Interviewer: Which surface of the target does the binder cover?

Designer: A mostly helical patch on a glycine transporter domain-containing protein from Corynebacterium, comprising the N-terminus, the first helix and neighbouring helices. Every structure and outcome here reflects a computed view of the interface, not a laboratory measurement.

Interviewer: The target sequence is: MATVDPTILALYQTLDLIGVVLNGAIGGSIARQRNFDIIGFAFLALFSALGGGMLRDTLMQRGTPAAIAEPMYMGMAILGGLLAMVIHLKGRAWELFRVHGDAIILGVWAVTGTTKALTYGMPWASAMFMGMLTAVGGGMIRDIATGSIPSIFGGNTLYATPAIFSSAIMVGFHAAGHDAVGMIAATTLGAGFAILAYWRGWVLPTVIEQEQARRRRKAGKGKQP

The starting 63-residue minibinder, which receives the swaps, is: PEPPPGMTPDEKALWYFQFGTPREFADYLARLLARSDDSPGERLARFLVRFEAALYDFFDALR

Predicted complex (target, then binder):
Amino acid sequence: MATVDPTILALYQTLDLIGVVLNGAIGGSIARQRNFDIIGFAFLALFSALGGGMLRDTLMQRGTPAAIAEPMYMGMAILGGLLAMVIHLKGRAWELFRVHGDAIILGVWAVTGTTKALTYGMPWASAMFMGMLTAVGGGMIRDIATGSIPSIFGGNTLYATPAIFSSAIMVGFHAAGHDAVGMIAATTLGAGFAILAYWRGWVLPTVIEQEQARRRRKAGKGKQP
Amino acid sequence: PEPPPGMTPDEKALWYFQFGTPREFADYLARLLARSDDSPGERLARFLVRFEAALYDFFDALR
């Protein structure tokens, strides 16, 4: 049976809970911007923080999702939402903290989702999907619930791509029998990719944006005498 | 659920991570790391796991 250093597992559990608080705060921040009441805050905090894990656990049919079974998960998600309600999480400092923290949590959740799926005997492609879903699923649910097109569908800095990249690295290390190294490497490289994409402004262009850019280039080229 | 008999402590840790509840995993890690060597990483992990176990107890008490 494969083993992983318990210290590494402890780190991943801690980072999971930090991610719950962070994503609860993101959900609460959005609820504040939308002028939702306290029920709306709780709703967005819970789904933003816990939605990815709930989707993963439900699809794997491995019993009651941890987010529902453990009051601590709901408590930590609500704590994140309450922080957003009280502290006015806005400005550049919050944005930088959110982006870097969220990138680290994206890597963590991609790795834990992929690892759980592989351990349950899912094929490697399904495991990568579960990793990606765990990493971005909460944000997707939040965006849909607020009437927005999920950011993973385009027009934003790369987010789902780094999650898939992290999951692919984890699959490779798992296949090689190096789960402990794989967990660290996949998390670090995925988070690094997401952070780099943010700082470099990397986005996947939409078809309409590509057509508009082509039209601008042709118009600018035609204006050059 | 219960881990199969005959597992080593590290195998049980991974088993609880994969198949156990987060509470069961935190409780098992707290016991396992209480007996570990005093490397800086192990001391941090022990603190974090004990803190998290206390959080589980706190939120259970609020029910």

Does Ala13Phe with Tyr56Val weaken or strengthen its grip?

Designer: The predicted grip weakens. Originally, Ala13 in binder helix 1 meets target Pro6, and Tyr56 in helix 3 meets target Glu70 and Met72. The variant cannot be placed reliably, so contacts offer no explanation. The start remains the working design.

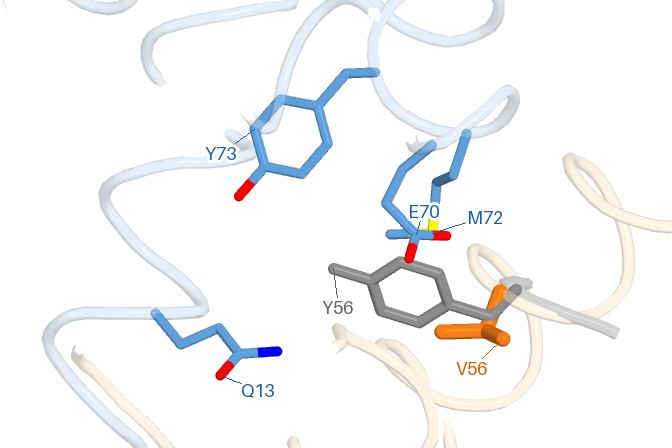
Tyr56Val, overlaid on the earlier pose, with the old side chain gray, the new one orange, and target Gln13, Glu70, Met72 and Tyr73 blue. In every panel, a dashed line is a polar contact in that particular model; the text follows the consensus of the predictions, so the two can differ.

Interviewer: What affinity change is expected from Gln18Ala?

Designer: A large predicted increase, making this the working design. In helix 1, alanine gives up glutamine's hydrogen bond to target Thr119 but stays against it, while the backbones of binder Ala18 and Gly20 gain hydrogen bonds to target Arg62. A smaller side chain may let the backbone settle closer.

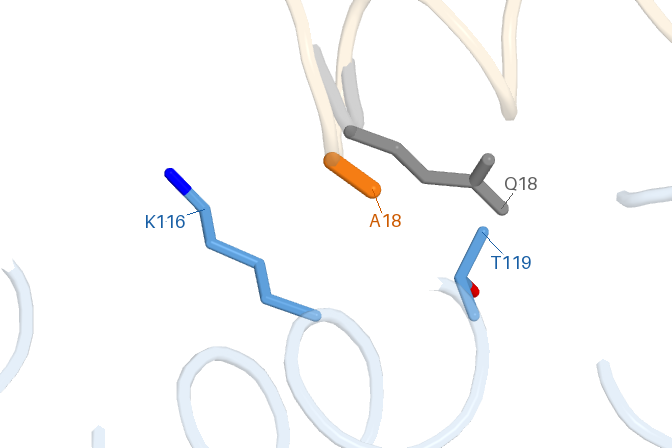
Gln18Ala beside target Lys116 and Thr119.

Interviewer: Does Phe25His with Ser36Arg give the target a stronger partner?

Designer: Yes, as modelled, and both carry forward. In helix 2, His25 keeps phenylalanine's contact with target Leu9 but loses target Gln13. Loop residue 36, previously without a steady partner, now forms a salt bridge with target Asp5 and touches its Pro6. That charge pairing may help, though neither swap is isolated.

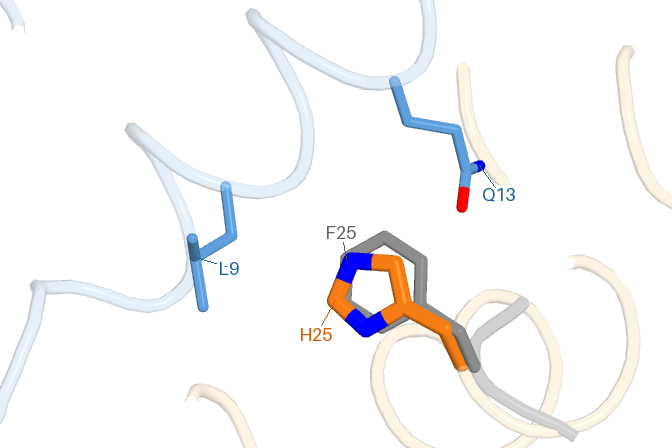
Phe25His beside target Leu9 and Gln13.

Interviewer: How does Phe17Tyr compare with the working design?

Designer: It matches closely in predicted affinity and is not kept. Either ring in helix 1 lies against target Leu9, Thr115 and Lys116. Tyrosine hydrogen-bonds to target Thr112 and reaches Met183, but loses a backbone hydrogen bond to target Lys116, perhaps an even trade.

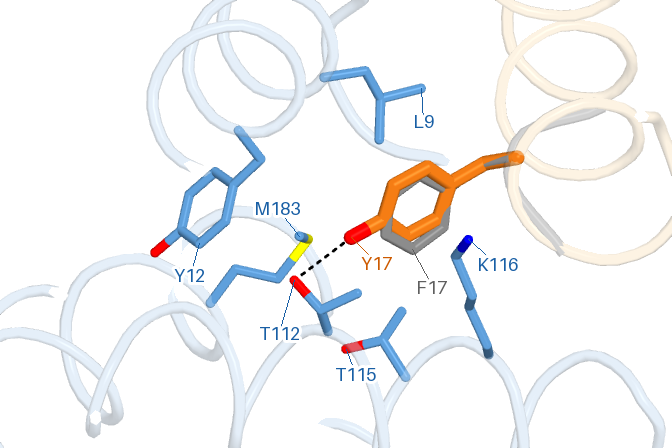
Phe17Tyr among target Leu9, Thr112, Lys116 and Met183.

Interviewer: Would binding be better or worse with Phe17Tyr plus Leu55Phe?

Designer: Neither, it is predicted to be similar, so the working design stands. Tyrosine makes the same trade. In helix 3, Phe55 adds target Met76 to leucine's contact with target Met72, without evident benefit.

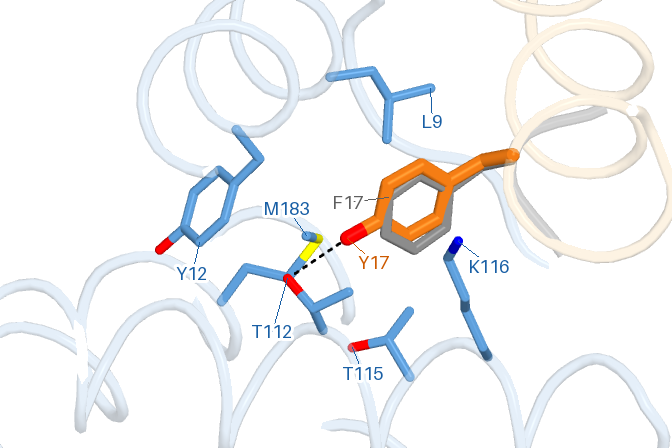
Phe17Tyr in the paired variant, with target Thr112, Thr115 and Lys116.

Interviewer: Does Leu33Gln with Glu42Asp tighten or loosen the grip?

Designer: It loosens the modelled grip, so both are dropped. Binder Leu33 in helix 2 and Glu42 in helix 3 only graze the target's first helix, whereas both replacements hydrogen-bond to its Thr7. Those bonds may not repay the cost of taking polar groups out of water.

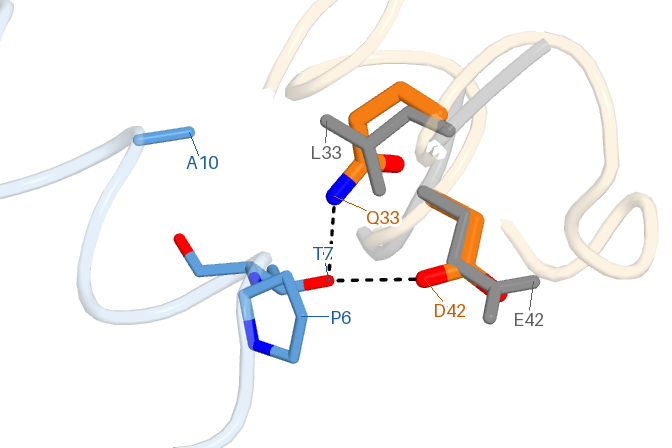
Leu33Gln and Glu42Asp near target Pro6, Thr7 and Ala10.

Interviewer: What should Ala18Gln with Glu52Gln do to affinity?

Designer: A decrease is expected, and neither stays. Restored Gln18 touches target Thr115 as well as Thr119, while binder Phe17 loses target Thr112, Thr115 and its backbone bond to Lys116, suggesting crowding. In helix 3, Gln52 keeps glutamate's hydrogen bond to target Thr14 but loses the one to Gln13. Either swap could contribute.

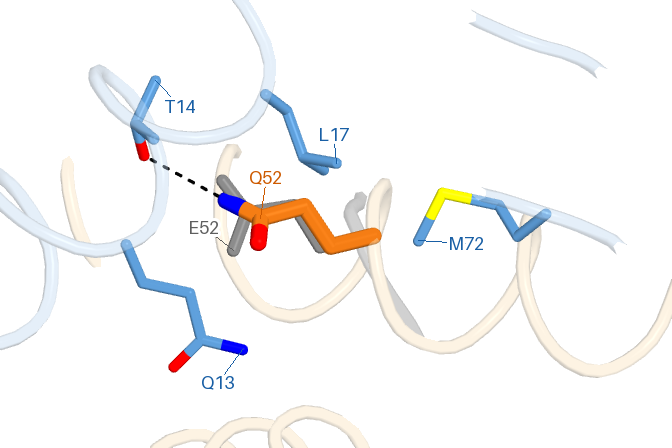
Glu52Gln beside target Gln13, Thr14 and Leu17.

Interviewer: Does Leu33His make a stronger partner?

Designer: No, a weaker one by prediction, so leucine stays. Where leucine only skims the surface, histidine rests against target Pro6 and Thr7 and hydrogen-bonds to that proline's backbone. As with glutamine, a polar group may be costly here, but the added contacts do not explain the decline.

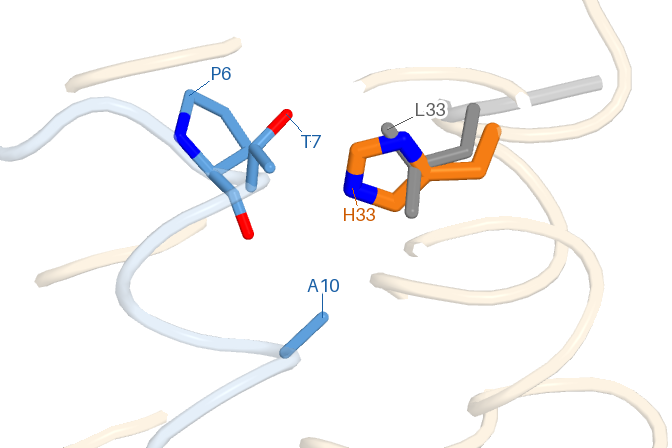
Leu33His near target Pro6, Thr7 and Ala10.

Interviewer: How does Leu14Val with Leu29Val measure up?

Designer: It falls short in computed affinity and is set aside. Val14 in helix 1 keeps target Thr3 and Val4 but loses Ala2. Val29 in helix 2 retains target Pro6, Leu9 and Ala10. Binder Asp10 and Glu11 also lose target Pro6 and Thr3, respectively, so shorter side chains may unsettle this end of the interface.

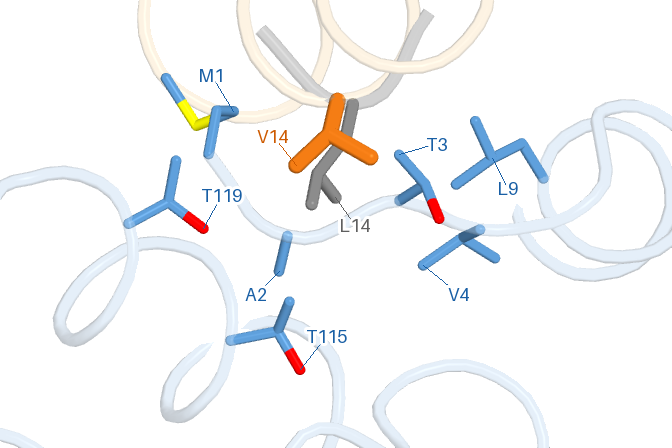
Leu14Val beside target Ala2, Thr3 and Val4.

Interviewer: Is binding better or worse after Glu11Phe with Ala45Val?

Designer: Far worse in the prediction, so neither is kept. Phe11 in helix 1 adds target Ala2 to glutamate's contacts with Met1 and Thr3. Meanwhile, binder Leu14 loses target Ala2 and Thr3, and binder Met7 loses target Met1. The ring may displace its neighbours, although Val45 in helix 3, touching target Thr7 as alanine does, could share responsibility.

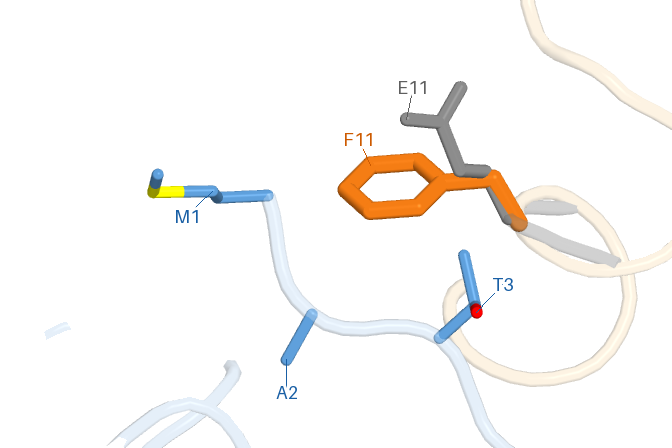
Glu11Phe beside target Met1, Ala2 and Thr3.

Interviewer: Does Ala26Val with Tyr56Phe weaken or strengthen the grip?

Designer: It strengthens the predicted grip, giving a new working design. Val26 in helix 2 sits against target Gln13, which alanine scarcely reaches. Phe56 keeps target Glu70 and Met72 and adds Tyr73. Together, these nonpolar side chains may fit more snugly. Binder Phe19 also gains a backbone hydrogen bond to target Arg62, though binder Glu52 loses its bond to target Gln13.

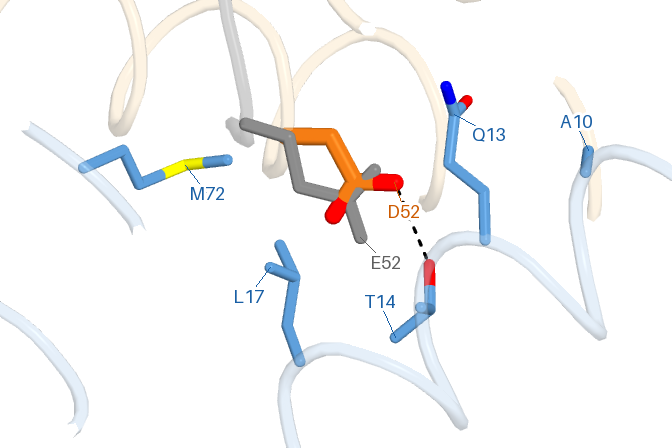
Glu52Asp beside target Gln13, Thr14 and Leu17.

Interviewer: And Phe17Ile with Glu52Asp, the step that comes just before that pair and is made on the preceding working design: what affinity change is expected?

Designer: A predicted decrease, so neither swap enters the design that receives Ala26Val and Tyr56Phe. Ile17 keeps target Leu9 and Lys116 but loses Thr112, Thr115 and the backbone bond. Asp52 still hydrogen-bonds to target Thr14 but loses Gln13 and Leu17. Both replacements may lack reach.

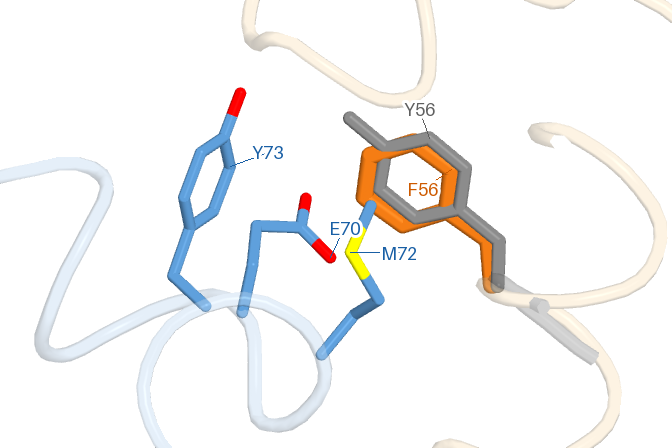
Tyr56Phe beside target Glu70, Met72 and Tyr73.

Interviewer: With Val26 and Phe56 in the binder, does Glu42Arg plus Glu52Arg make a stronger partner?

Designer: No, a weaker one as computed, so both glutamates stay. Position 42 goes from brushing target Thr7 to a salt bridge with target Asp5. Arg52 hydrogen-bonds to target Gln13 instead of Thr14 and loses Leu17, while binder Val26 loses target Gln13. That rearrangement may outweigh the new charge pair.

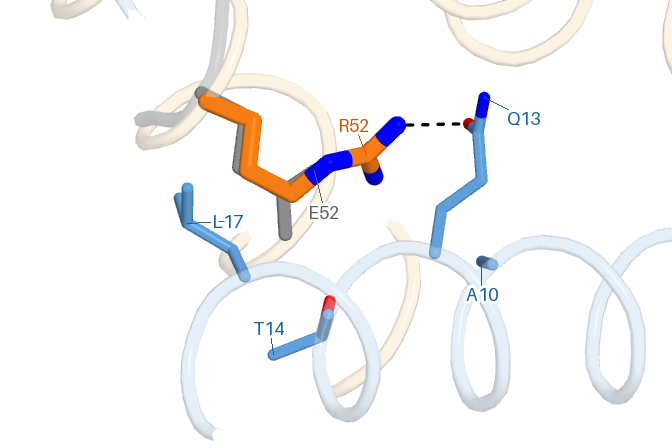
Glu52Arg beside target Gln13, Thr14 and Leu17.

Interviewer: How does Leu55Val compare?

Designer: Its predicted affinity is about the same, and leucine stays. Contact shifts from target Met76 to Met72, suggesting that these flexible methionines accommodate different hydrophobic shapes.

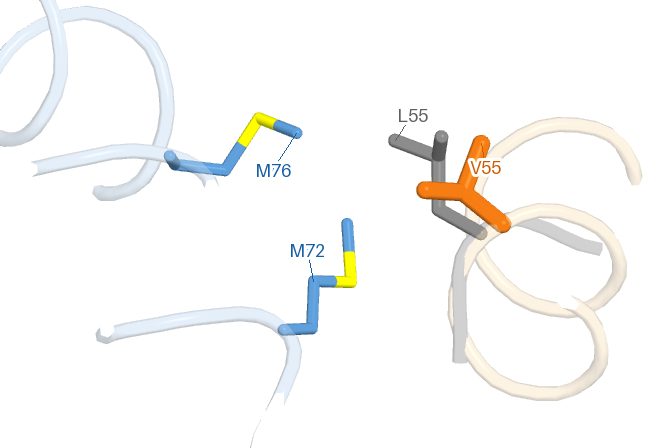
Leu55Val beside target Met72 and Met76.

Interviewer: Would this working design bind better or worse after Phe17Tyr?

Designer: Neither, similar binding is expected, and phenylalanine stays. Tyrosine again hydrogen-bonds to target Thr112 and reaches Met183, now keeping the backbone bond to target Lys116. The hydroxyl therefore seems to add little even without that trade.

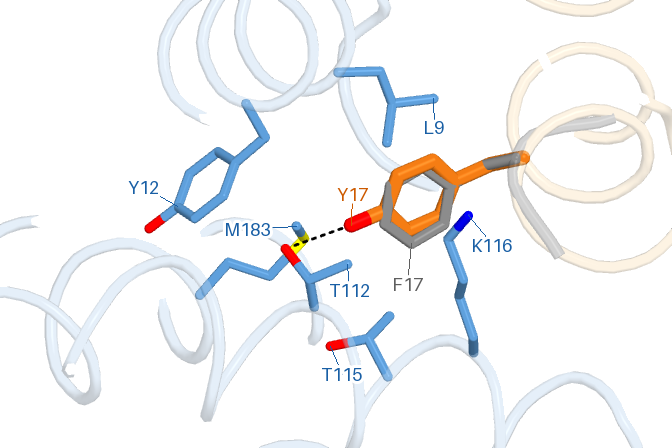
Phe17Tyr among target Thr112, Lys116 and Met183.

Interviewer: Which design comes out best overall?

Designer: The one carrying Gln18Ala, Phe25His, Ala26Val, Ser36Arg and Tyr56Phe, predicted to bind far better than the start, with a confidently modelled interface. Its sequence is: PEPPPGMTPDEKALWYFAFGTPREHVDYLARLLARRDDSPGERLARFLVRFEAALFDFFDALR

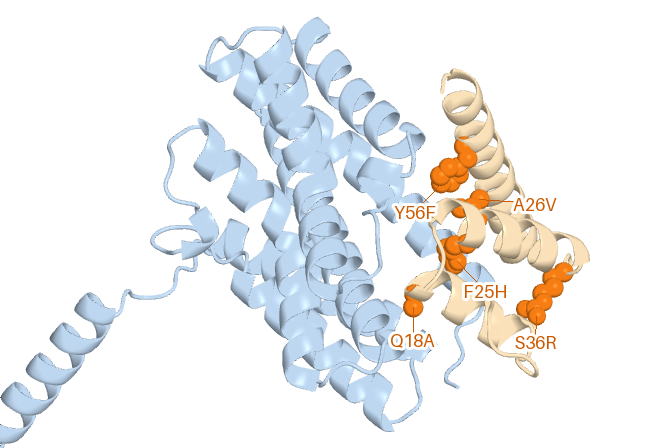
The final complex, with the target pale blue, the binder pale orange and side chains differing from the start as orange spheres.

Interviewer: What does this target want from a binder?

Designer: In binder helix 1, the predictions favor small Ala18 against target Thr119, the only gain traced to a single swap. They also favor an aromatic ring at 17 against target Leu9 and Lys116, with binder Glu11 and Leu14 along the target's N-terminus.

In helix 2, they favor His25, Val26 and Leu29 facing the target's first helix. Binder Arg36 accompanies a gain, though its salt bridge is absent from the final model. In helix 3, they favor Glu52 bonding to target Thr14, and Phe56 and Phe59 around target Met72, while binder position 55 tolerates several hydrophobic sizes.

They disfavor polar replacements at binder position 33 and glutamine at 18. On the less certain evidence of paired swaps, they also disfavor added bulk at 11, 13 or 45, smaller branched residues at 14, 17, 29 or 56, and replacing Glu52.